The target was a DUF3303 domain-containing protein.

Target sequence: MERVAVALWSFYREDPEQARRLDPLLAARLSRGWGSLRIECRDLAHRAMVCGVIDLLRPPLEALQLAREIRLVVAGEEPMVFPVSVPLSSSLLTYDESIGE

Starting nanobody, numbered sequentially rather than by an antibody scheme: QVQLVESGGGLVQPGGSLRLSCVASGFTFSSEPMAAMGWFRQAPGKEREGLSRISLSGGGYTSYSDSVKGRFTISRDNAKNTVYLQMNSLKPEDTAVYYCARIDWLGGDGWGYYYWGQGTQVTVSS

The predicted pose of the binder on its target:
């Protein structure tokens, strides 16, 4: 079992309703690398279920510094990428919609 | 076209409160679960400072800068496509133009970009 999966369920061990909401992850393959938690889902419907509980992953990942982003992957599809925490002070670029659209 | 319009700024005495609103158009919060909304401010002669953010997934995962933690609260209402900043215990150093932003995360090492509102002035003065 991936150590990150143990950490996720352990974080919610005293809140069984929230812990059960993580059940879609039981059918996924979890791995970590390069600051990312990668969640490989079986298909798009499975990914949608995991996406619905993405906010439950953020507190344990941030508190334990286990990842900076979450990637939901389905074979043959573009990944969905969610930050665990968006920096408040950032070098991100400003998008100018008046030019780009 | 993404547009963000802030309101609720004004003049307030030290110790007072204000509630800022930011109405978004050109997208709906529910259609952008990978994004976040945030509040920033810029005082004269200073760099723009990030204050708070809330994710657009689920009920919203929030965080705050140390300078406002405990005094400011971010929230959102998906039905109104609006994000709020409740500002309590205001101080003269909170005087600034406050900006709403949509924050898109492109992945990897924190790449992304902001869509900015026009700003609303908050002045804290006796």
């Amino acid at each position: 079992m991936e150590r990150v999966a143990v950490a996720l369920w352990s974080f919610y061990r005293e809140d069984p309703e929230q812990a059960r909401r993580l059940d879609p992850l039981l059918a996924a393959r979890l791995s970590r690398g390069w600051g990312s938690l990668r969640i490989e889902c079986r298909d798009l419907a499975h990914r949608a279920m995991v996406c619905g509980v993405i906010d439950l992953l953020r507190p344990p990942l941030e508190a334990l510094q286990l990842a900076r982003e979450i990637r939901l992957v389905v074979a043959g599809e573009e990944p969905m990428v969610f930050p665990v925490s968006v920096p408040l002070s950032s070098s991100l670029l400003t998008y100018d919609e008046s030019i780009g659209e | 076209q993404v547009q963000l319009v802030e309101s609720g700024g004004g003049l307030v005495q030290p110790g007072g409160s204000l509630r800022l609103s930011c109405v978004a158009s050109g997208f709906t919060f529910s259609s952008e679960p990978m994004a976040a909304m945030g509040w920033f401010r810029q005082a004269p002669g200073k760099e723009r400072e990030g204050l708070s953010r809330i994710s657009l997934s689920g009920g919203g995962y929030t965080s705050y800068s140390d300078s406002v933690k405990g005094r400011f609260t971010i929230s959102r209402d998906n039905a109104k496509n609006t994000v709020y900043l409740q500002m309590n215990s205001l101080k003269p150093e909170d005087t600034a133009v406050y900006y709403c932003a949509r924050i898109d995360w492109l992945g990897g090492d924190g790449w992304g970009y902001y869509y900015w509102g026009q700003g609303t002035q908050v002045t804290v003065s006796s």

All structures and binding effects here came from computation, not measurement.

The first step was S57→N + W111→F. The binder's S57, in CDR2, hydrogen-bonded to target D55 and R58, while its W111, in CDR3, lay against target L93. This variant's predicted binding was weaker than that of the reference, the best design so far and the basis for each step. It had no reliable pose, so neither swap could be singled out.

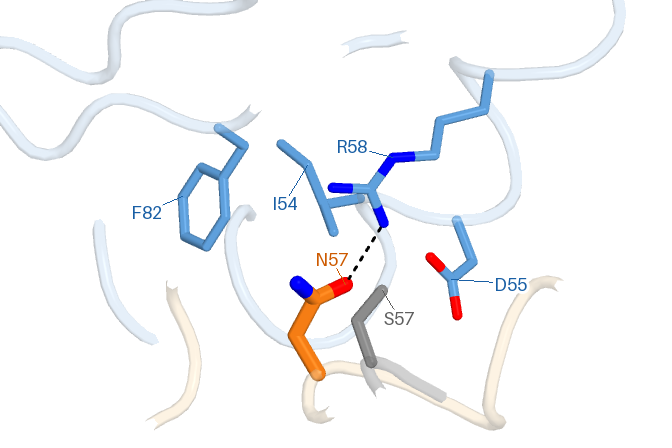
S57→N, with the old side chain gray, the new one orange, and target I54, D55, R58 and F82 blue. Throughout, dashed lines are the polar contacts of just the one model drawn; the text follows the consensus of the predictions, so the two can differ.

Next came G107→H + G108→R in CDR3. G107 grazed target E69 and V81, and the backbone of G108 hydrogen-bonded to target R68 and E69. The pair left the nanobody a much weaker predicted binder. Its contacts were unresolved, though the loop may have needed glycine's flexibility at 107.

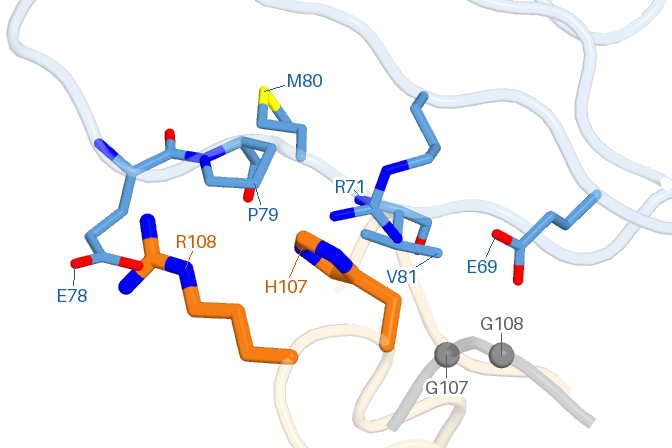
G107→H + G108→R overlaid on the reference pose, near target E69, M80 and V81.

M34→F + W105→Y changed a CDR1 methionine resting on target M80, V81 and F82, and a CDR3 tryptophan that covered target V81 and P83 and hydrogen-bonded to E69. The swaps likely made binding far looser, according to the prediction. No dependable pose emerged, but tyrosine may not reproduce tryptophan's broad surface and hydrogen-bond geometry.

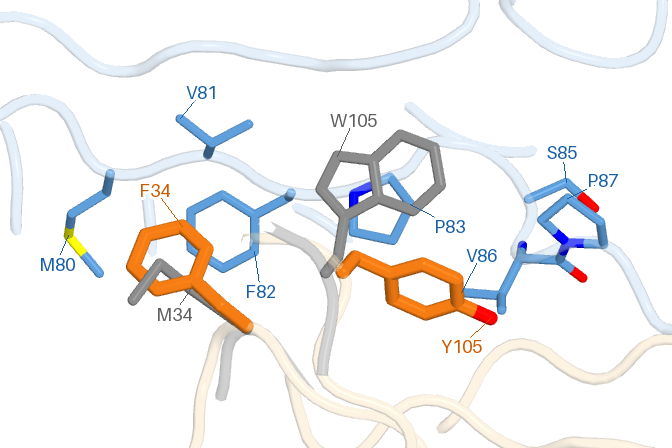
M34→F + W105→Y on the reference pose, with target M80, V81, F82 and P83.

S57→Y + G107→Y replaced the serine bonded to target D55 and R58 and the glycine skimming target E69 and V81. I'd call it a heavy loser for predicted binding. The variant could not be placed confidently; perhaps the rings needed more room than these sites offered.

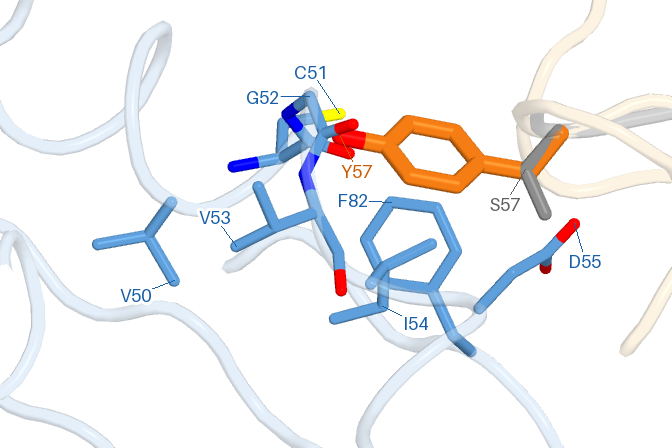
S57→Y on the reference pose, beside target I54, D55 and F82.

R53→K + G107→Y repeated that glycine swap and changed a CDR2 arginine, which touched target S85, V86 and L88 and hydrogen-bonded to S85 and the V86 backbone. Versus the reference, this variant was predicted to bind far more weakly. Its contacts were uncertain, but suspicion fell on the recurring G107→Y.

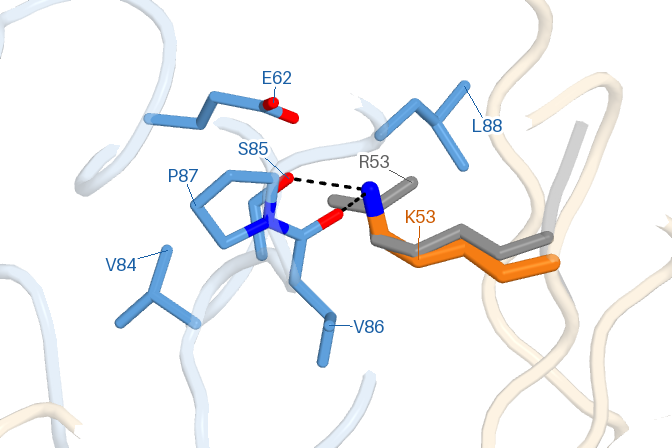
R53→K with target E62, S85, V86 and L88.

G108→Y + Y114→Q altered the glycine bonded to target R68 and E69, along with a CDR3 tyrosine. That tyrosine met target S90 and L92, hydrogen-bonded to S90, and paired backbones with L93 and Y95. Computed binding was weaker than the reference's. Without a trustworthy pose, lost ring packing at 114 was only a possible cause.

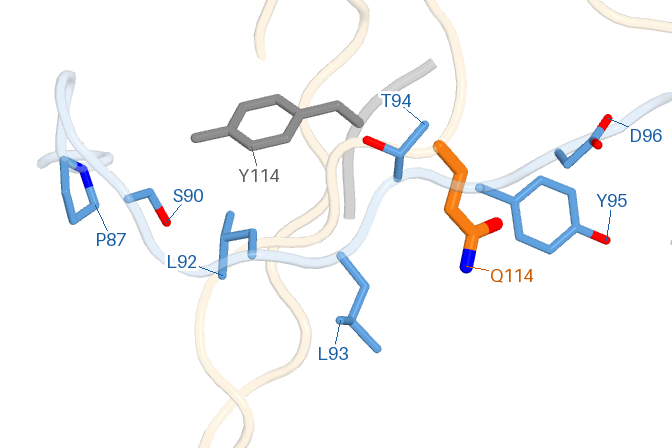
Y114→Q on the reference pose, among target S90, L92, L93 and Y95.

In P33→R + G110→M, both original residues made only glancing contact, P33 with target F82 and G110 with target L92. The swaps left a much weaker binder in the prediction. No clear pose formed, and such faint original contacts did not explain the drop.

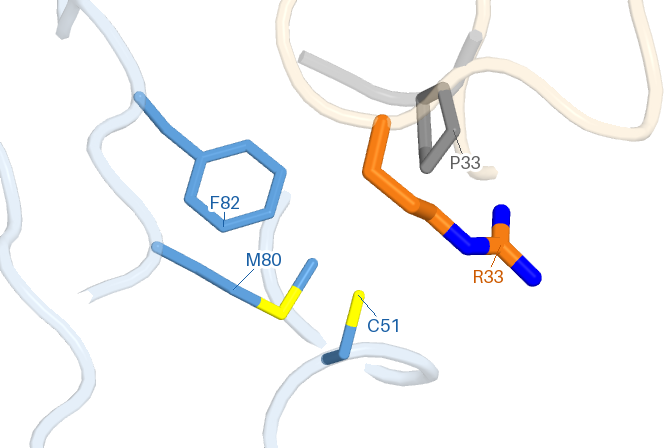
P33→R on the reference pose, near target C51, M80 and F82.

W105→V + G112→I replaced the tryptophan on target E69, V81 and P83, and a glycine whose backbone paired with target L93. Modelled binding became far looser. The new contacts were unknown, but valine cannot supply tryptophan's side-chain hydrogen bond, and branched isoleucine may have strained the backbone pairing.

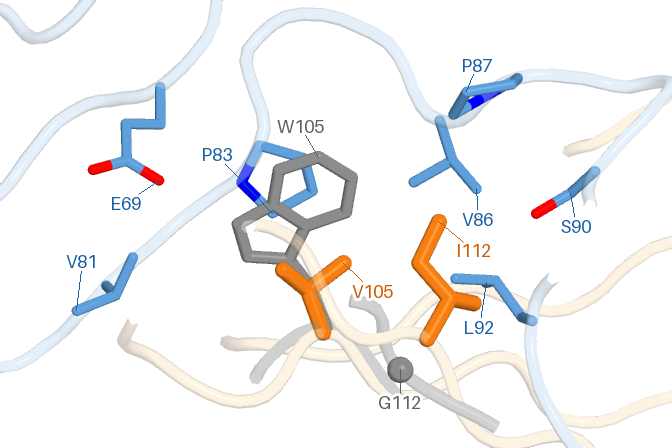
W105→V + G112→I on the reference pose, with target E69, V81, P83 and L92.

G60→Y + Y114→S changed a CDR2 glycine whose backbone bonded to target D55, plus the tyrosine against target S90 and L92. I'd call this a loser for predicted binding. Its placement was uncertain, though the result again suggested a role for the ring at 114.

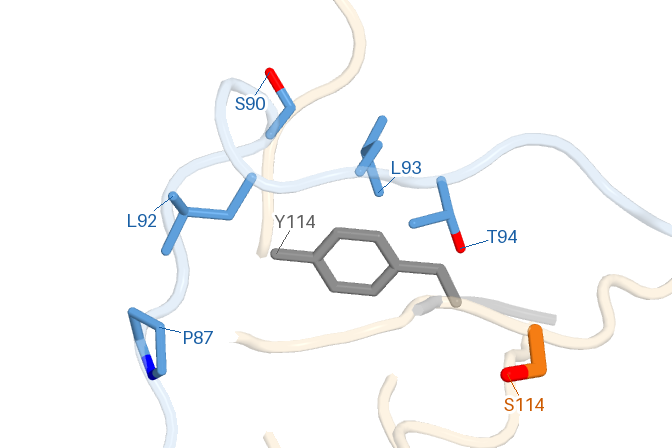
Y114→S beside target S90, L92 and L93.

M34→G + G108→S swapped the methionine lying across target M80, V81 and F82, and the glycine bonded to target R68 and E69. Against the reference, the variant was expected to be much the weaker binder. It lacked a convincing pose; plausibly, glycine at 34 left that hydrophobic patch uncovered.

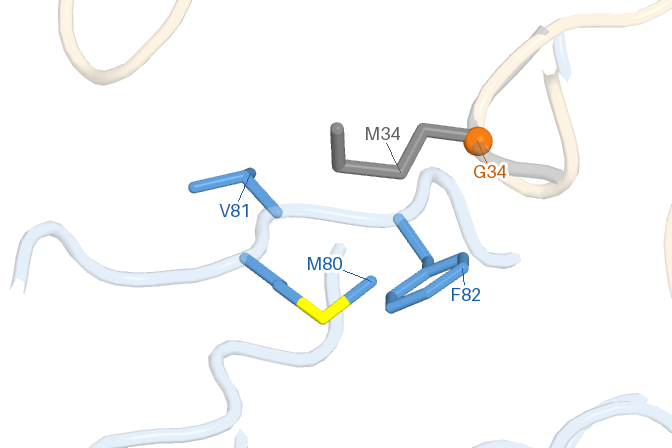
M34→G on the reference pose, facing target M80, V81 and F82.

S57→P + G112→H revisited the serine bonded to target D55 and R58 and the glycine paired with target L93. Predicted binding was far weaker than the reference's. The geometry stayed unresolved, but proline's lack of hydrogen-bond donors could have mattered, as could any side chain at 112.

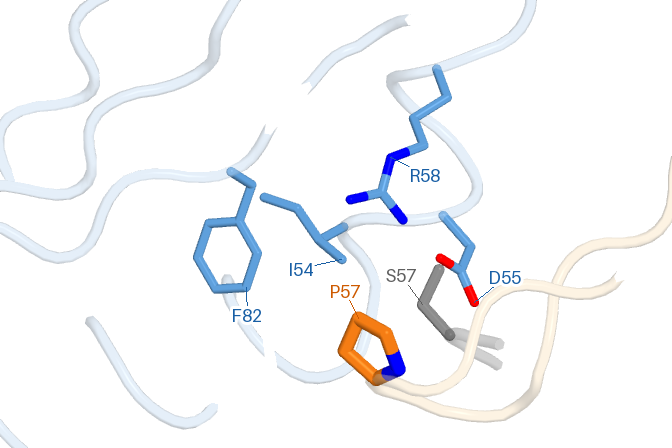
S57→P with target I54, D55, R58 and F82.

G107→T + Y115→F changed the glycine brushing target E69 and V81 and a tyrosine leaning on target Y95. It left the nanobody a weaker predicted binder. No contacts could be assigned confidently, but since phenylalanine kept the ring, losing G107 seemed the likelier cause.

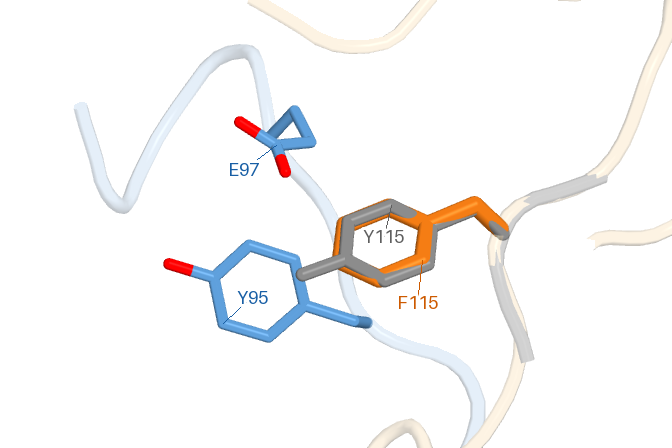
Y115→F on the reference pose, next to target Y95 and E97.

S57→Y + I103→V replaced the serine at target D55 and R58 and shortened a CDR3 isoleucine touching target V86. Relative to the reference, still the starting design, it likely made a far looser binder, going by the modelling. The pose was unreliable, although crowding by tyrosine at 57 would fit both of its appearances.

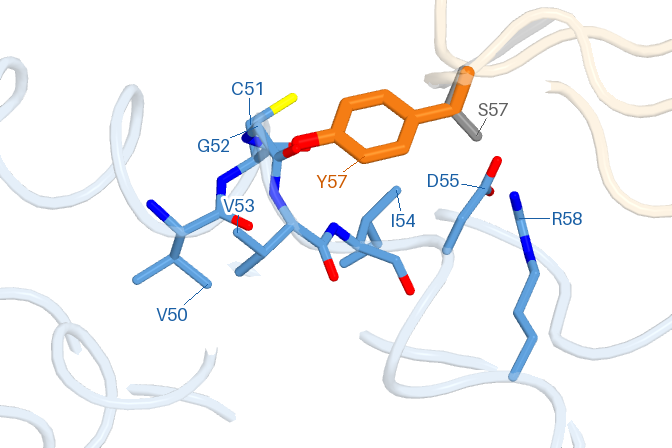
S57→Y on the reference pose, alongside target I54, D55 and R58.

P33→W + W105→L exchanged the proline grazing target F82 and the tryptophan contacting target E69, V81 and P83. On predicted binding, I'd call it a loser by a wide margin. There was no firm pose to inspect, but leucine's hydrophobicity alone may not have substituted for tryptophan.

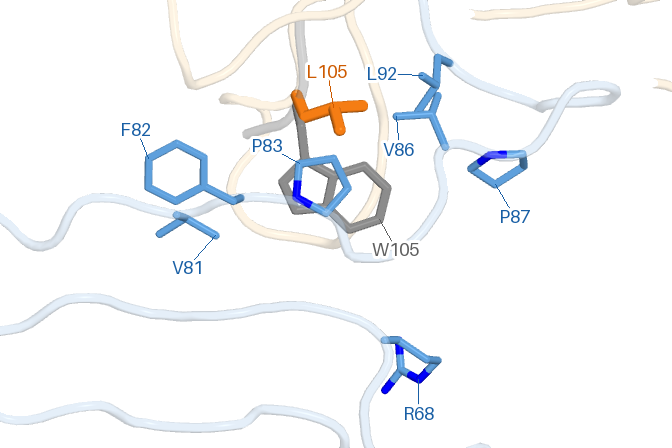
W105→L on the reference pose, with target V81, F82, P83 and P87.

R53→A + W111→M replaced the arginine spanning target S85, V86 and L88, and the tryptophan against target L93. Versus the reference, this variant was predicted to be the stronger binder, and both swaps were carried forward.

A53 kept contact with target V86 but gave up the arginine's hydrogen bonds, while M111 only brushed target L92 and L93. Elsewhere, binder W105 gained packing against target E69, and binder Y61 lost its packing against target E62. Shedding bulk may have let the loops settle better, which the earlier lysine and phenylalanine perhaps did not allow. The contacts alone did not explain the gain, and neither swap was tested separately.

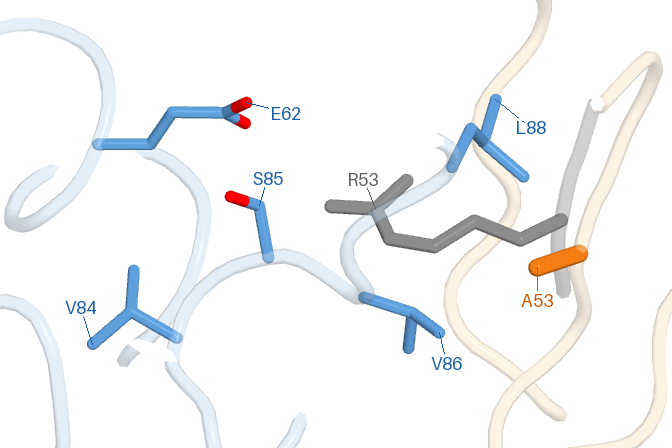
R53→A near target E62, S85, V86 and L88.

S57→T + G108→M was built on this new reference, where S57 bonded to target D55 and R58 and the G108 backbone to target E69. Its computed binding was stronger, and it became the reference in turn.

T57 kept both hydrogen bonds and added packing against target I54 and F82. M108 retained the backbone bond and settled against target G35, R68 and E69, though binder Y61 lost a backbone hydrogen bond to target D55. Threonine offers serine's hydroxyl plus a methyl group, which may be why it suited this site when asparagine, tyrosine and proline apparently did not. Flexible, nonpolar methionine may likewise have fitted better than arginine, tyrosine or serine. Either swap, or both, could have supplied the gain.

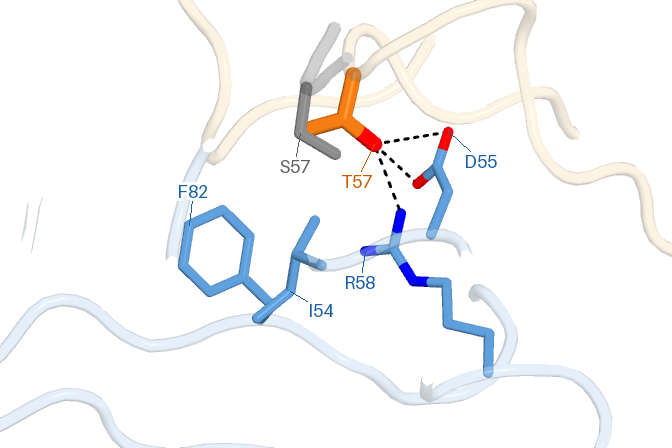
S57→T among target I54, D55, R58 and F82.

P33→M + M108→R changed the proline lightly touching target M80 and F82, and the new methionine on target G35, R68 and E69. The pair left a weaker predicted binder and was not kept. Neither new residue held a consistent target contact. Arginine may have been repelled by target R68, or losing proline may have loosened CDR1.

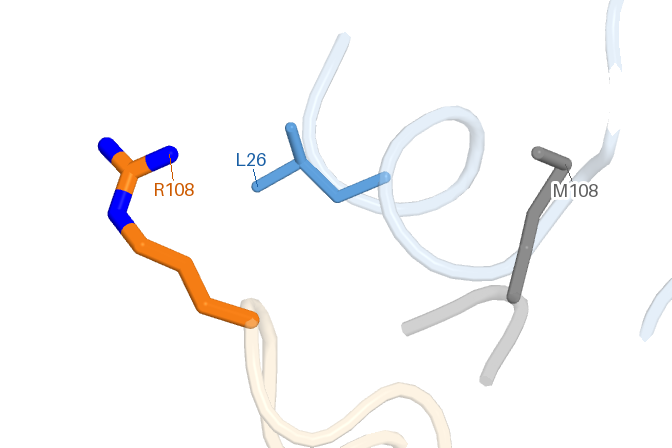
M108→R with target L26, the old binder overlaid on the new pose.

The best design carried R53→A + S57→T + G108→M + W111→M. It was predicted to bind far better than the start, with moderate confidence in its modelled interface.

Its sequence: QVQLVESGGGLVQPGGSLRLSCVASGFTFSSEPMAAMGWFRQAPGKEREGLSAISLTGGGYTSYSDSVKGRFTISRDNAKNTVYLQMNSLKPEDTAVYYCARIDWLGMDGMGYYYWGQGTQVTVSS

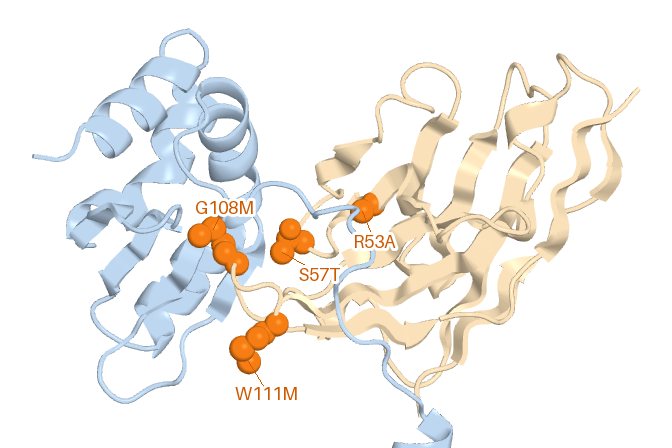
The whole final complex, with the target pale blue, the binder pale orange, and side chains that differ from the start as orange spheres.

The predictions favored a binder that covered the target's hydrophobic stretch from M80 to P87. On the binder, that meant methionine at 34, tryptophan at 105 with its hydrogen bond to target E69, and nonpolar A36, A53 and I103 around target V86. Small hydroxyl side chains, S55 and T57, served the charged patch at target D55 and R58, while binder Y61 bonded to target E62. In CDR3, the favored design had methionines at 108 and 111, G112 pairing with the target's L93 backbone, and aromatic Y113, Y114 and W116 against target Y95, S90 and T94, respectively.

The predictions disfavored variants that replaced binder P33, M34, W105, G107, G112 or Y114, put asparagine, tyrosine or proline at 57, or placed arginine at 108. Because every swap came with a partner, these preferences remained inferences from pairs.